Researcher: The target is pyridoxal phosphate homeostasis protein from Parabasalia: MTESHVAENYKHINEIVKNLSSTAHLVCVSKTKPIEDLKQVFEAGGRIFGENYVDEIITKGPQLPDAQFHMIGHLQSNKVAKLCKVENLVMIQSIDSKELATKVDKQYVNRKPLEVLIQINTSAEPQKSGIANGAEASELAKFIVENCHNLKFRGVMTIGETGEASRDFACLVEERRRIAGELGMKPEDLELSMGMSADYELALKMGATFVRVGSSIFGPRIYPNKK

The starting design is an 81-residue minibinder: SIREEIIRLFEAWVKALREGNDKEAHRLGMILAKKIRNAQKSGLIREDEEEFKIMLAIARAFAEEYREKNGLPPYSAVENQ

Predicted complex (target, then binder):
Amino acid sequence: MTESHVAENYKHINEIVKNLSSTAHLVCVSKTKPIEDLKQVFEAGGRIFGENYVDEIITKGPQLPDAQFHMIGHLQSNKVAKLCKVENLVMIQSIDSKELATKVDKQYVNRKPLEVLIQINTSAEPQKSGIANGAEASELAKFIVENCHNLKFRGVMTIGETGEASRDFACLVEERRRIAGELGMKPEDLELSMGMSADYELALKMGATFVRVGSSIFGPRIYPNKK
Amino acid sequence: SIREEIIRLFEAWVKALREGNDKEAHRLGMILAKKIRNAQKSGLIREDEEEFKIMLAIARAFAEEYREKNGLPPYSAVENQ
Repeated sequence: MTESHVAENYKHINEIVKNLSSTAHLVCVSKTKPIEDLKQVFEAGGRIFGENYVDEIITKGPQLPDAQFHMIGHLQSNKVAKLCKVENLVMIQSIDSKELATKVDKQYVNRKPLEVLIQINTSAEPQKSGIANGAEASELAKFIVENCHNLKFRGVMTIGETGEASRDFACLVEERRRIAGELGMKPEDLELSMGMSADYELALKMGATFVRVGSSIFGPRIYPNKK
Repeated sequence: SIREEIIRLFEAWVKALREGNDKEAHRLGMILAKKIRNAQKSGLIREDEEEFKIMLAIARAFAEEYREKNGLPPYSAVENQ
């Protein structure tokens, strides 16, 4: 019997990730994909799934209880309460305001703090997702650490701009370095979530600790079956 | 002090990148890469210090991209000059 194409794609991508970084984690971006695809990736060794939409985490999370789910998309305030009830939600990567952080902090009533990343806009376009870099990003990180006792600040994330990978990744590395220093931490104590299907190899070489790969795993068969 | 110099140079390099000043970013990135490598060769910075290892990798990656885009010899061909 042949292994599914998503399982084969996952194994190939995961091998590249492990060859480029002994410590980075592959986030399998499963937005819009049926639970059967996630189960095939899980059977192949995948353990971390990233979702853009709260309703998909609510549906998929319970069906794969041994997997870890990350919320990586825009989080609407009115969806926070439902999101926080998902038992295998382990991280929100897309915190971009004090208001959102406060809402999540109030709604998350678990014994173990929820790990969060702040999403930083590393592009030149102010309308792009994420909090502005510099003082605003620093203030948000400090606010979470000092005021959000149900959350644990773990690092920074960017989506970036198509064609600007080197700029976006360099900017995020500098943001992590600066924020870590302001918190009395080493930069490597904070996560660096950057890199997607088109540029995750570059991101790993530039120090990414999470890479978020969707279409290269869940898209068409890329690698022939070698049986 | 060498670490402080490298960090200041990295900050200036990122600033040039944010401003879209690719020529200045290339100039600063080349200087940054050389300064880190020289500090590693002389033992002032260990090669396993993660922060500087990442800075060096980023500077090299950007230099390769810039030089390819502009028809220049690859950074790997000029790194030791």

Where do they meet?

Modeller: Binder helices 1 and 3 lie against the target helix running through S166 to R177, near target M206 and G207. All structures and binding effects here are computed estimates, untested by experiment.

Researcher: What does E11S/K53R do to affinity?

Modeller: Predicted affinity rises. On binder helix 1, E11 forms a salt bridge with target R177 but sits near the like charge of target E174. Neutral S11 hydrogen-bonds to both. Position 53, on helix 3, makes no lasting contact either way, and binder E50 and E51 lose theirs. Relief of repulsion is plausible, though neither change is tested alone. This variant becomes the template.

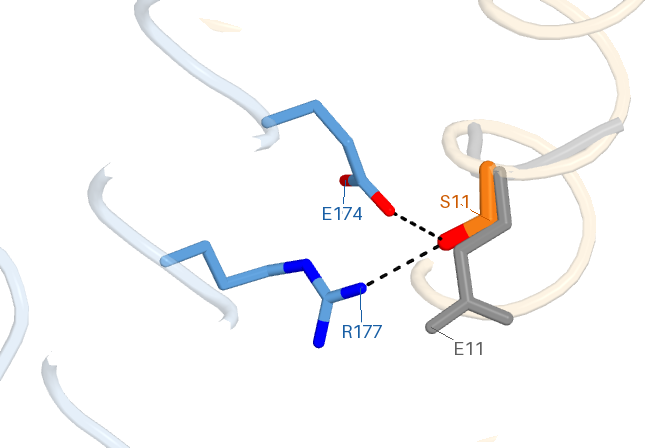
E11S beside target E174 and R177, with the old side chain gray, the new one orange and target residues blue. Here and below, any dashes link polar atoms that lie close in one sampled model; the text counts only contacts that most of the models share.

Researcher: What is your verdict on R18E/A61W?

Modeller: Strongly unfavourable in the prediction, with no reliable pose. Binder R18, on helix 1, rests against target C171 and pairs with E175, which glutamate could repel. Binder A61, on helix 3, only grazes target L202, and tryptophan may not fit there. Either could be responsible.

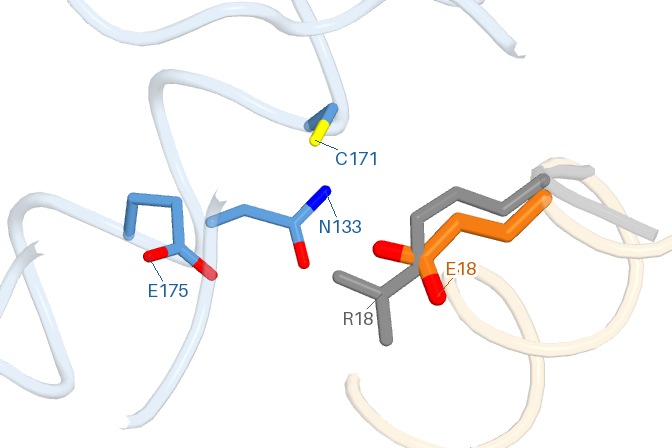
R18E overlaid on the template's pose, with target N133, C171 and E175.

Researcher: Does K23A/A63L gain or lose affinity?

Modeller: It gains a great deal of predicted affinity and becomes the template. Neither position, on binder helices 2 and 3 respectively, touches the target consistently before or after. Binder F62 newly meets target S166, but that hardly explains so large a gain. An effect on the binder's own fold is possible.

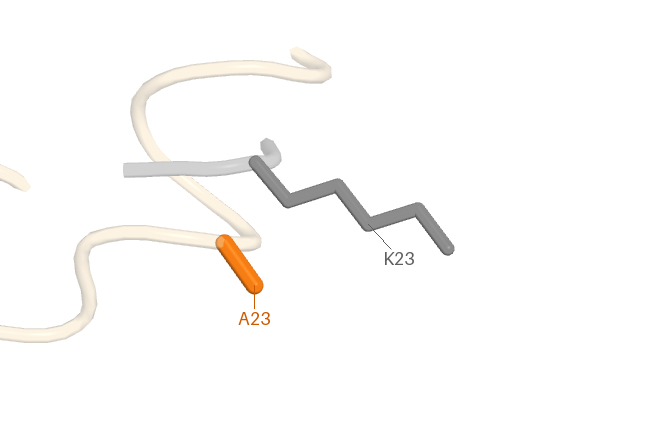
K23A, with no target residue near enough to draw.

Researcher: How does V14L/A61V affect affinity?

Modeller: Predicted affinity falls steeply, and the binder finds no dependable placement. Binder V14, on helix 1, nestles against target A170, C171 and E174, while binder A61 skims target S166, L202 and M206. Both changes add bulk, so crowding at either spot is a reasonable guess.

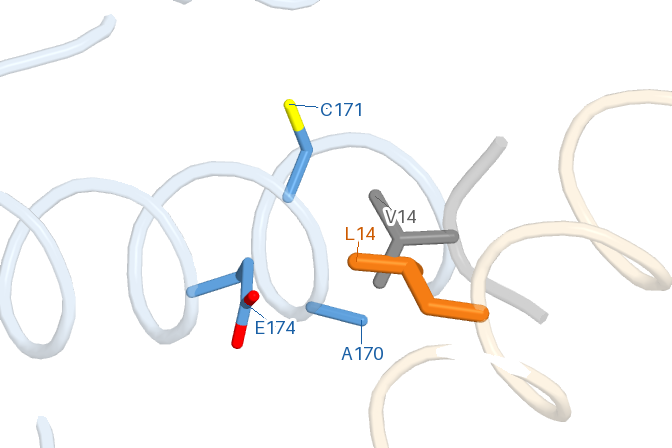
V14L with target A170, C171 and E174.

Researcher: How would you judge F10R?

Modeller: Very unfavourable; modelled binding drops and the pose becomes uncertain. The ring of F10, on binder helix 1, covers target A170, V173 and E174. A flexible, charged arginine is probably a poor substitute over that largely nonpolar surface.

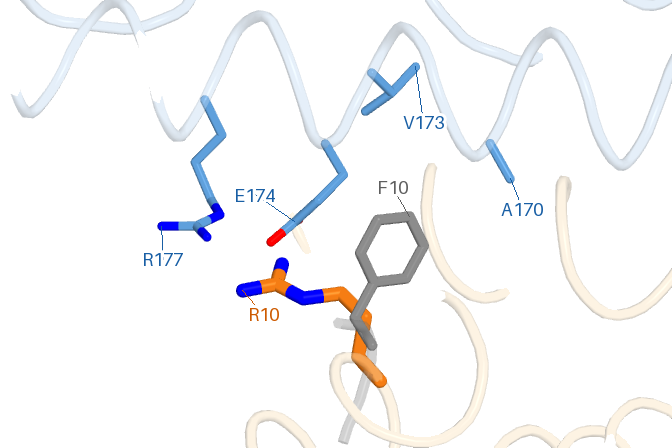
F10R with target A170, V173, E174 and R177.

Researcher: Where does V14T/A61P stand against the template?

Modeller: It loses much of its predicted affinity. Threonine is valine's size but more polar, and retains only the contact with target E174. P61 makes no lasting contact and may distort helix 3. Binder S11, L17 and I54 also let go of target R177, R167 and V173, respectively. The two effects cannot be separated.

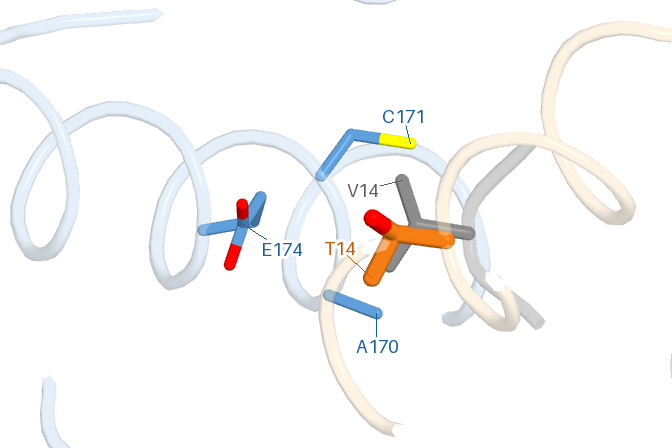
V14T with target A170, C171 and E174.

Researcher: What happens with L17K/E65D?

Modeller: Predicted affinity falls sharply, leaving no trustworthy pose. Binder L17, on helix 1, leans on target R167, where lysine would bring like charges together. Binder E65, on helix 3, hydrogen-bonds to target S166, which the shorter aspartate may not reach. Either might account for the loss.

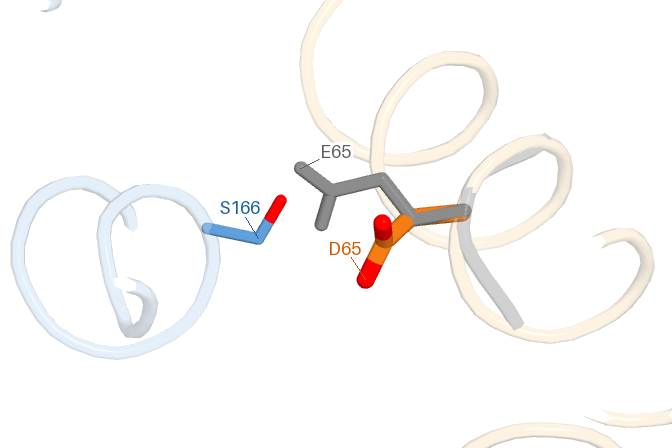
E65D overlaid on the template's pose, with target S166.

Researcher: And your verdict on F10R/R18I?

Modeller: Unfavourable; predicted binding goes down. Binder R10 forms a salt bridge with target E174 but approaches positive R177, and binder I7 and S11 lose their hold on R177. In this template, binder R18 hydrogen-bonds to target N133 and the backbone of T122 and S123 in a loop. Isoleucine cannot, and simply touches target A124 and C171. The contacts leave unclear why the pair suffers less than F10R alone.

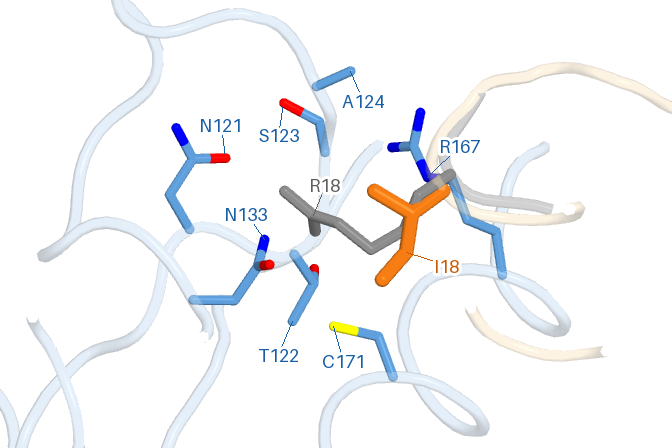
R18I with target T122, S123, A124, N133 and C171 among the surrounding residues.

Researcher: Does I58G gain or lose?

Modeller: It gains predicted affinity and becomes the template. I58, on binder helix 3, lies against target A170, V173 and M206, whereas glycine only brushes S166 and M206. Binder F62 loses its contact with S166, but binder A57 and A61 now settle against target K205 and L202. Glycine usually destabilizes helices, yet removing bulk here may let this one sit closer.

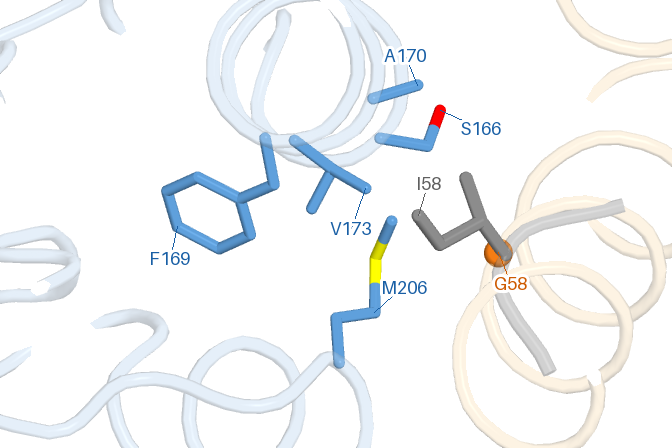
I58G with target S166, F169, A170, V173 and M206.

Researcher: What is the effect of I54D?

Modeller: Predicted affinity falls a long way. I54, on binder helix 3, fits against target V173, M206 and G207. Aspartate keeps only M206, and binder E65 loses its hydrogen bond to target S166. Placing a charge in this hydrophobic patch is probably costly.

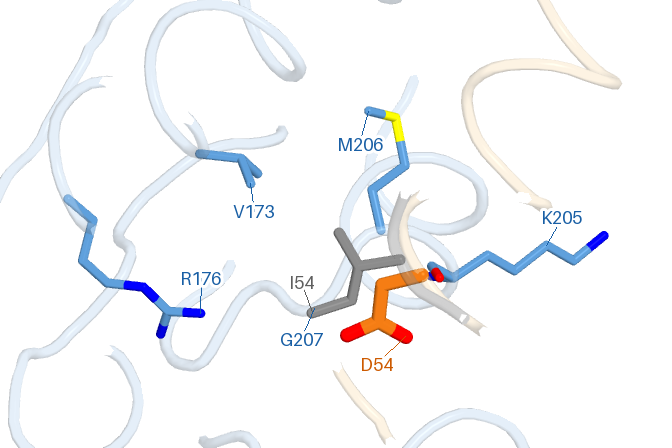
I54D with target V173, R176, K205, M206 and G207.

Researcher: How do you rate I7E/F10S?

Modeller: Unfavourable; computed binding goes down. I7, on binder helix 1, lies along target R177, which glutamate scarcely reaches despite its opposite charge. Serine gives up the ring's coverage of target A170 and V173 and just grazes E174. Lost nonpolar contact seems to outweigh a new salt bridge between binder E51 and target R177.

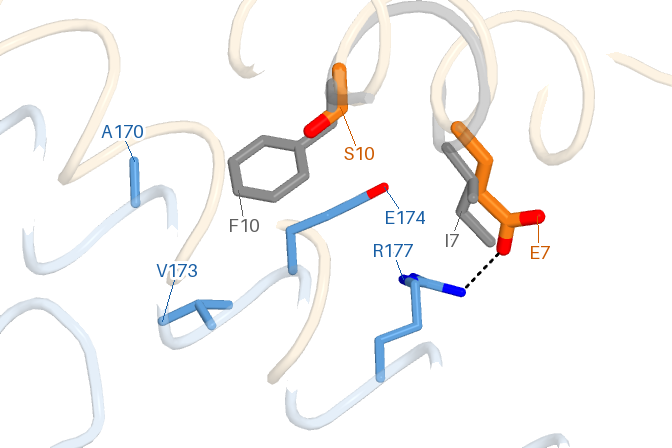
I7E/F10S with target A170, V173, E174 and R177.

Researcher: How does R18I alone compare with the template?

Modeller: It loses heavily in predicted affinity, and the binder adopts a different pose. Binder R18's hydrogen bonds to target T122, S123 and N133 disappear, and I18 finds no stable contact, even with C171. This suggests that arginine's long reach and polar tip anchor helix 1.

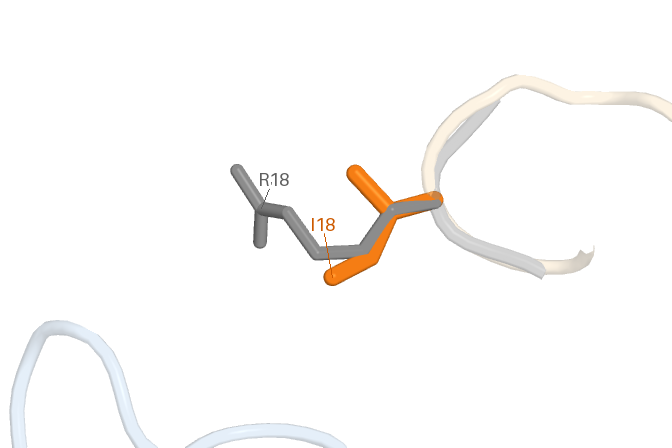
R18I with the two binders superimposed and no target residue near enough to draw.

Researcher: What does I7W/R53L do?

Modeller: Predicted affinity holds roughly steady, so the template stays. Binder W7 rests on target R177 as isoleucine does, and position 53 only skims target K205 either way. Binder R18 gains contact with target R167, and the G58 backbone bonds to target S166. Meanwhile, the binder-to-target contacts S11–R177, V14–E174 and E65–S166 go. These shifts may cancel.

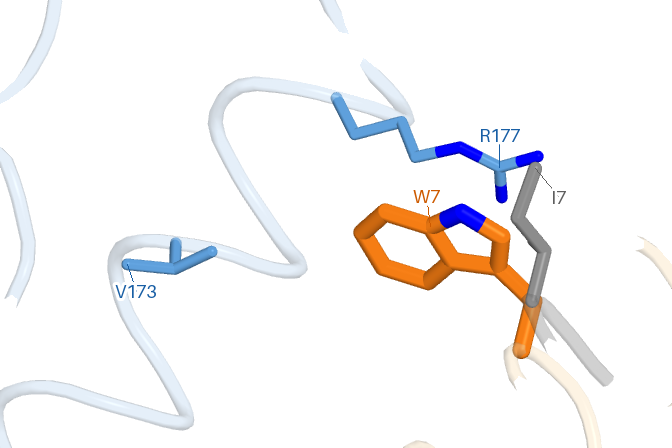
I7W with target V173 and R177.

Researcher: What is the verdict on W13F?

Modeller: Neutral; predicted binding is about flat, and the change is not kept. W13, on binder helix 1, sits against target A170, which the smaller ring only just reaches. The extra contact apparently adds little.

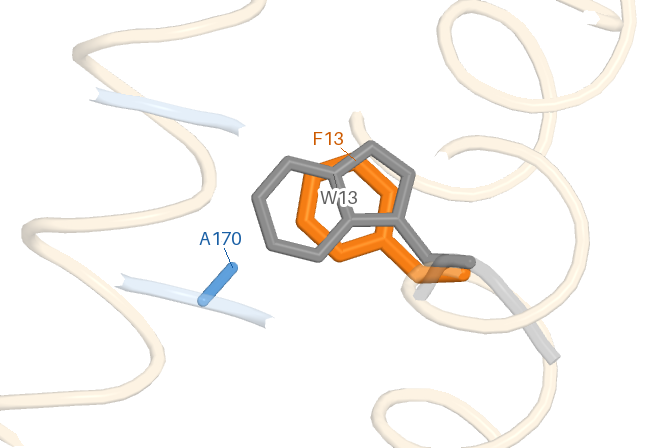
W13F with target A170.

Researcher: Does F10I/R18A gain or lose?

Modeller: It loses a large amount of predicted affinity, and the pose moves. Neither new side chain holds onto the target, so the ring's coverage and the loop hydrogen bonds vanish together. Binder I7 and S11 also part from target R177, and binder I54 from target V173. Whether isoleucine alone could serve at position 10 remains open.

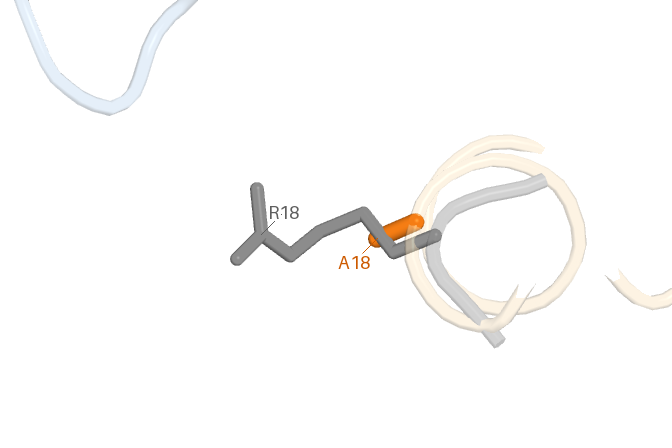
R18A with the two binders superimposed and no target residue near enough to draw.

Researcher: What about F62N?

Modeller: Predicted affinity is essentially unchanged, and the template stands. F62, on binder helix 3, makes only glancing contact with target S166, while asparagine hydrogen-bonds to it. That bond may merely replace one with water.

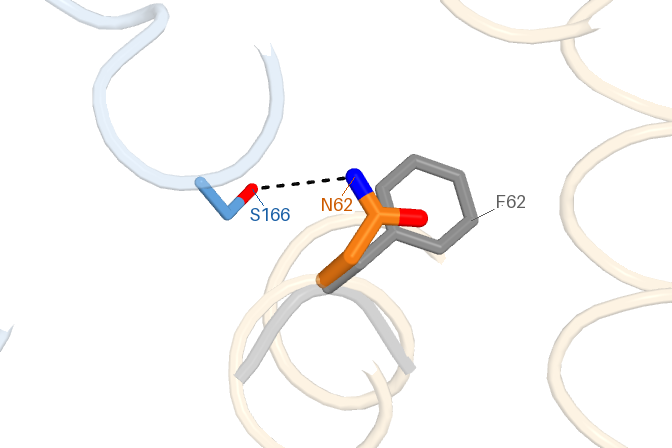
F62N with target S166.

Researcher: Which design is best overall?

Modeller: The one carrying E11S/K23A/K53R/I58G/A63L, which is predicted to bind far better than the start, with a confidently modelled interface: SIREEIIRLFSAWVKALREGNDAEAHRLGMILAKKIRNAQKSGLIREDEEEFRIMLAGARAFLEEYREKNGLPPYSAVENQ

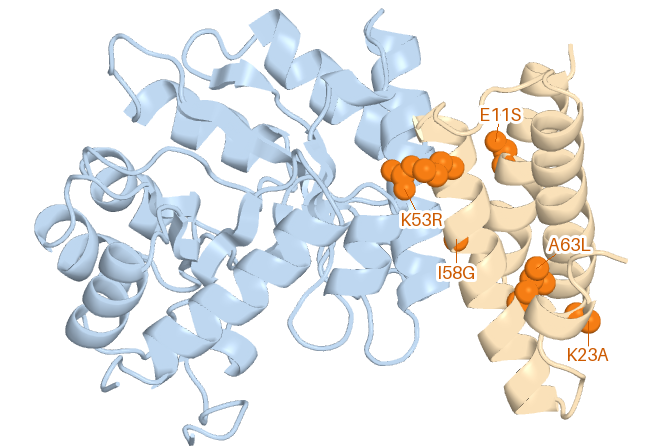
The final complex, with the target pale blue, the binder pale orange and side chains differing from the start as orange spheres.

Researcher: What does this target want from a binder?

Modeller: The predictions favour hydrophobic cover over target A170, V173 and M206, supplied by binder F10 and I54, and an arginine at binder position 18 reaching target T122, S123 and N133. They favour glycine over isoleucine at binder position 58, apparently letting small A57 and A61 meet target K205 and L202.

Evidence from paired changes is less certain, but supports binder S11 between target E174 and R177, a nonpolar residue at 7, V14 against target C171, L17 beside target R167, and E65 reaching target S166. Binder A23 and L63 help as a pair without direct contact, while positions 13 and 62 tolerate the substitutions tried.

The predictions argue against charge at binder positions 10 and 54 and against replacing R18. More tentatively, they discourage extra bulk at 14 or 61, and proline at 61.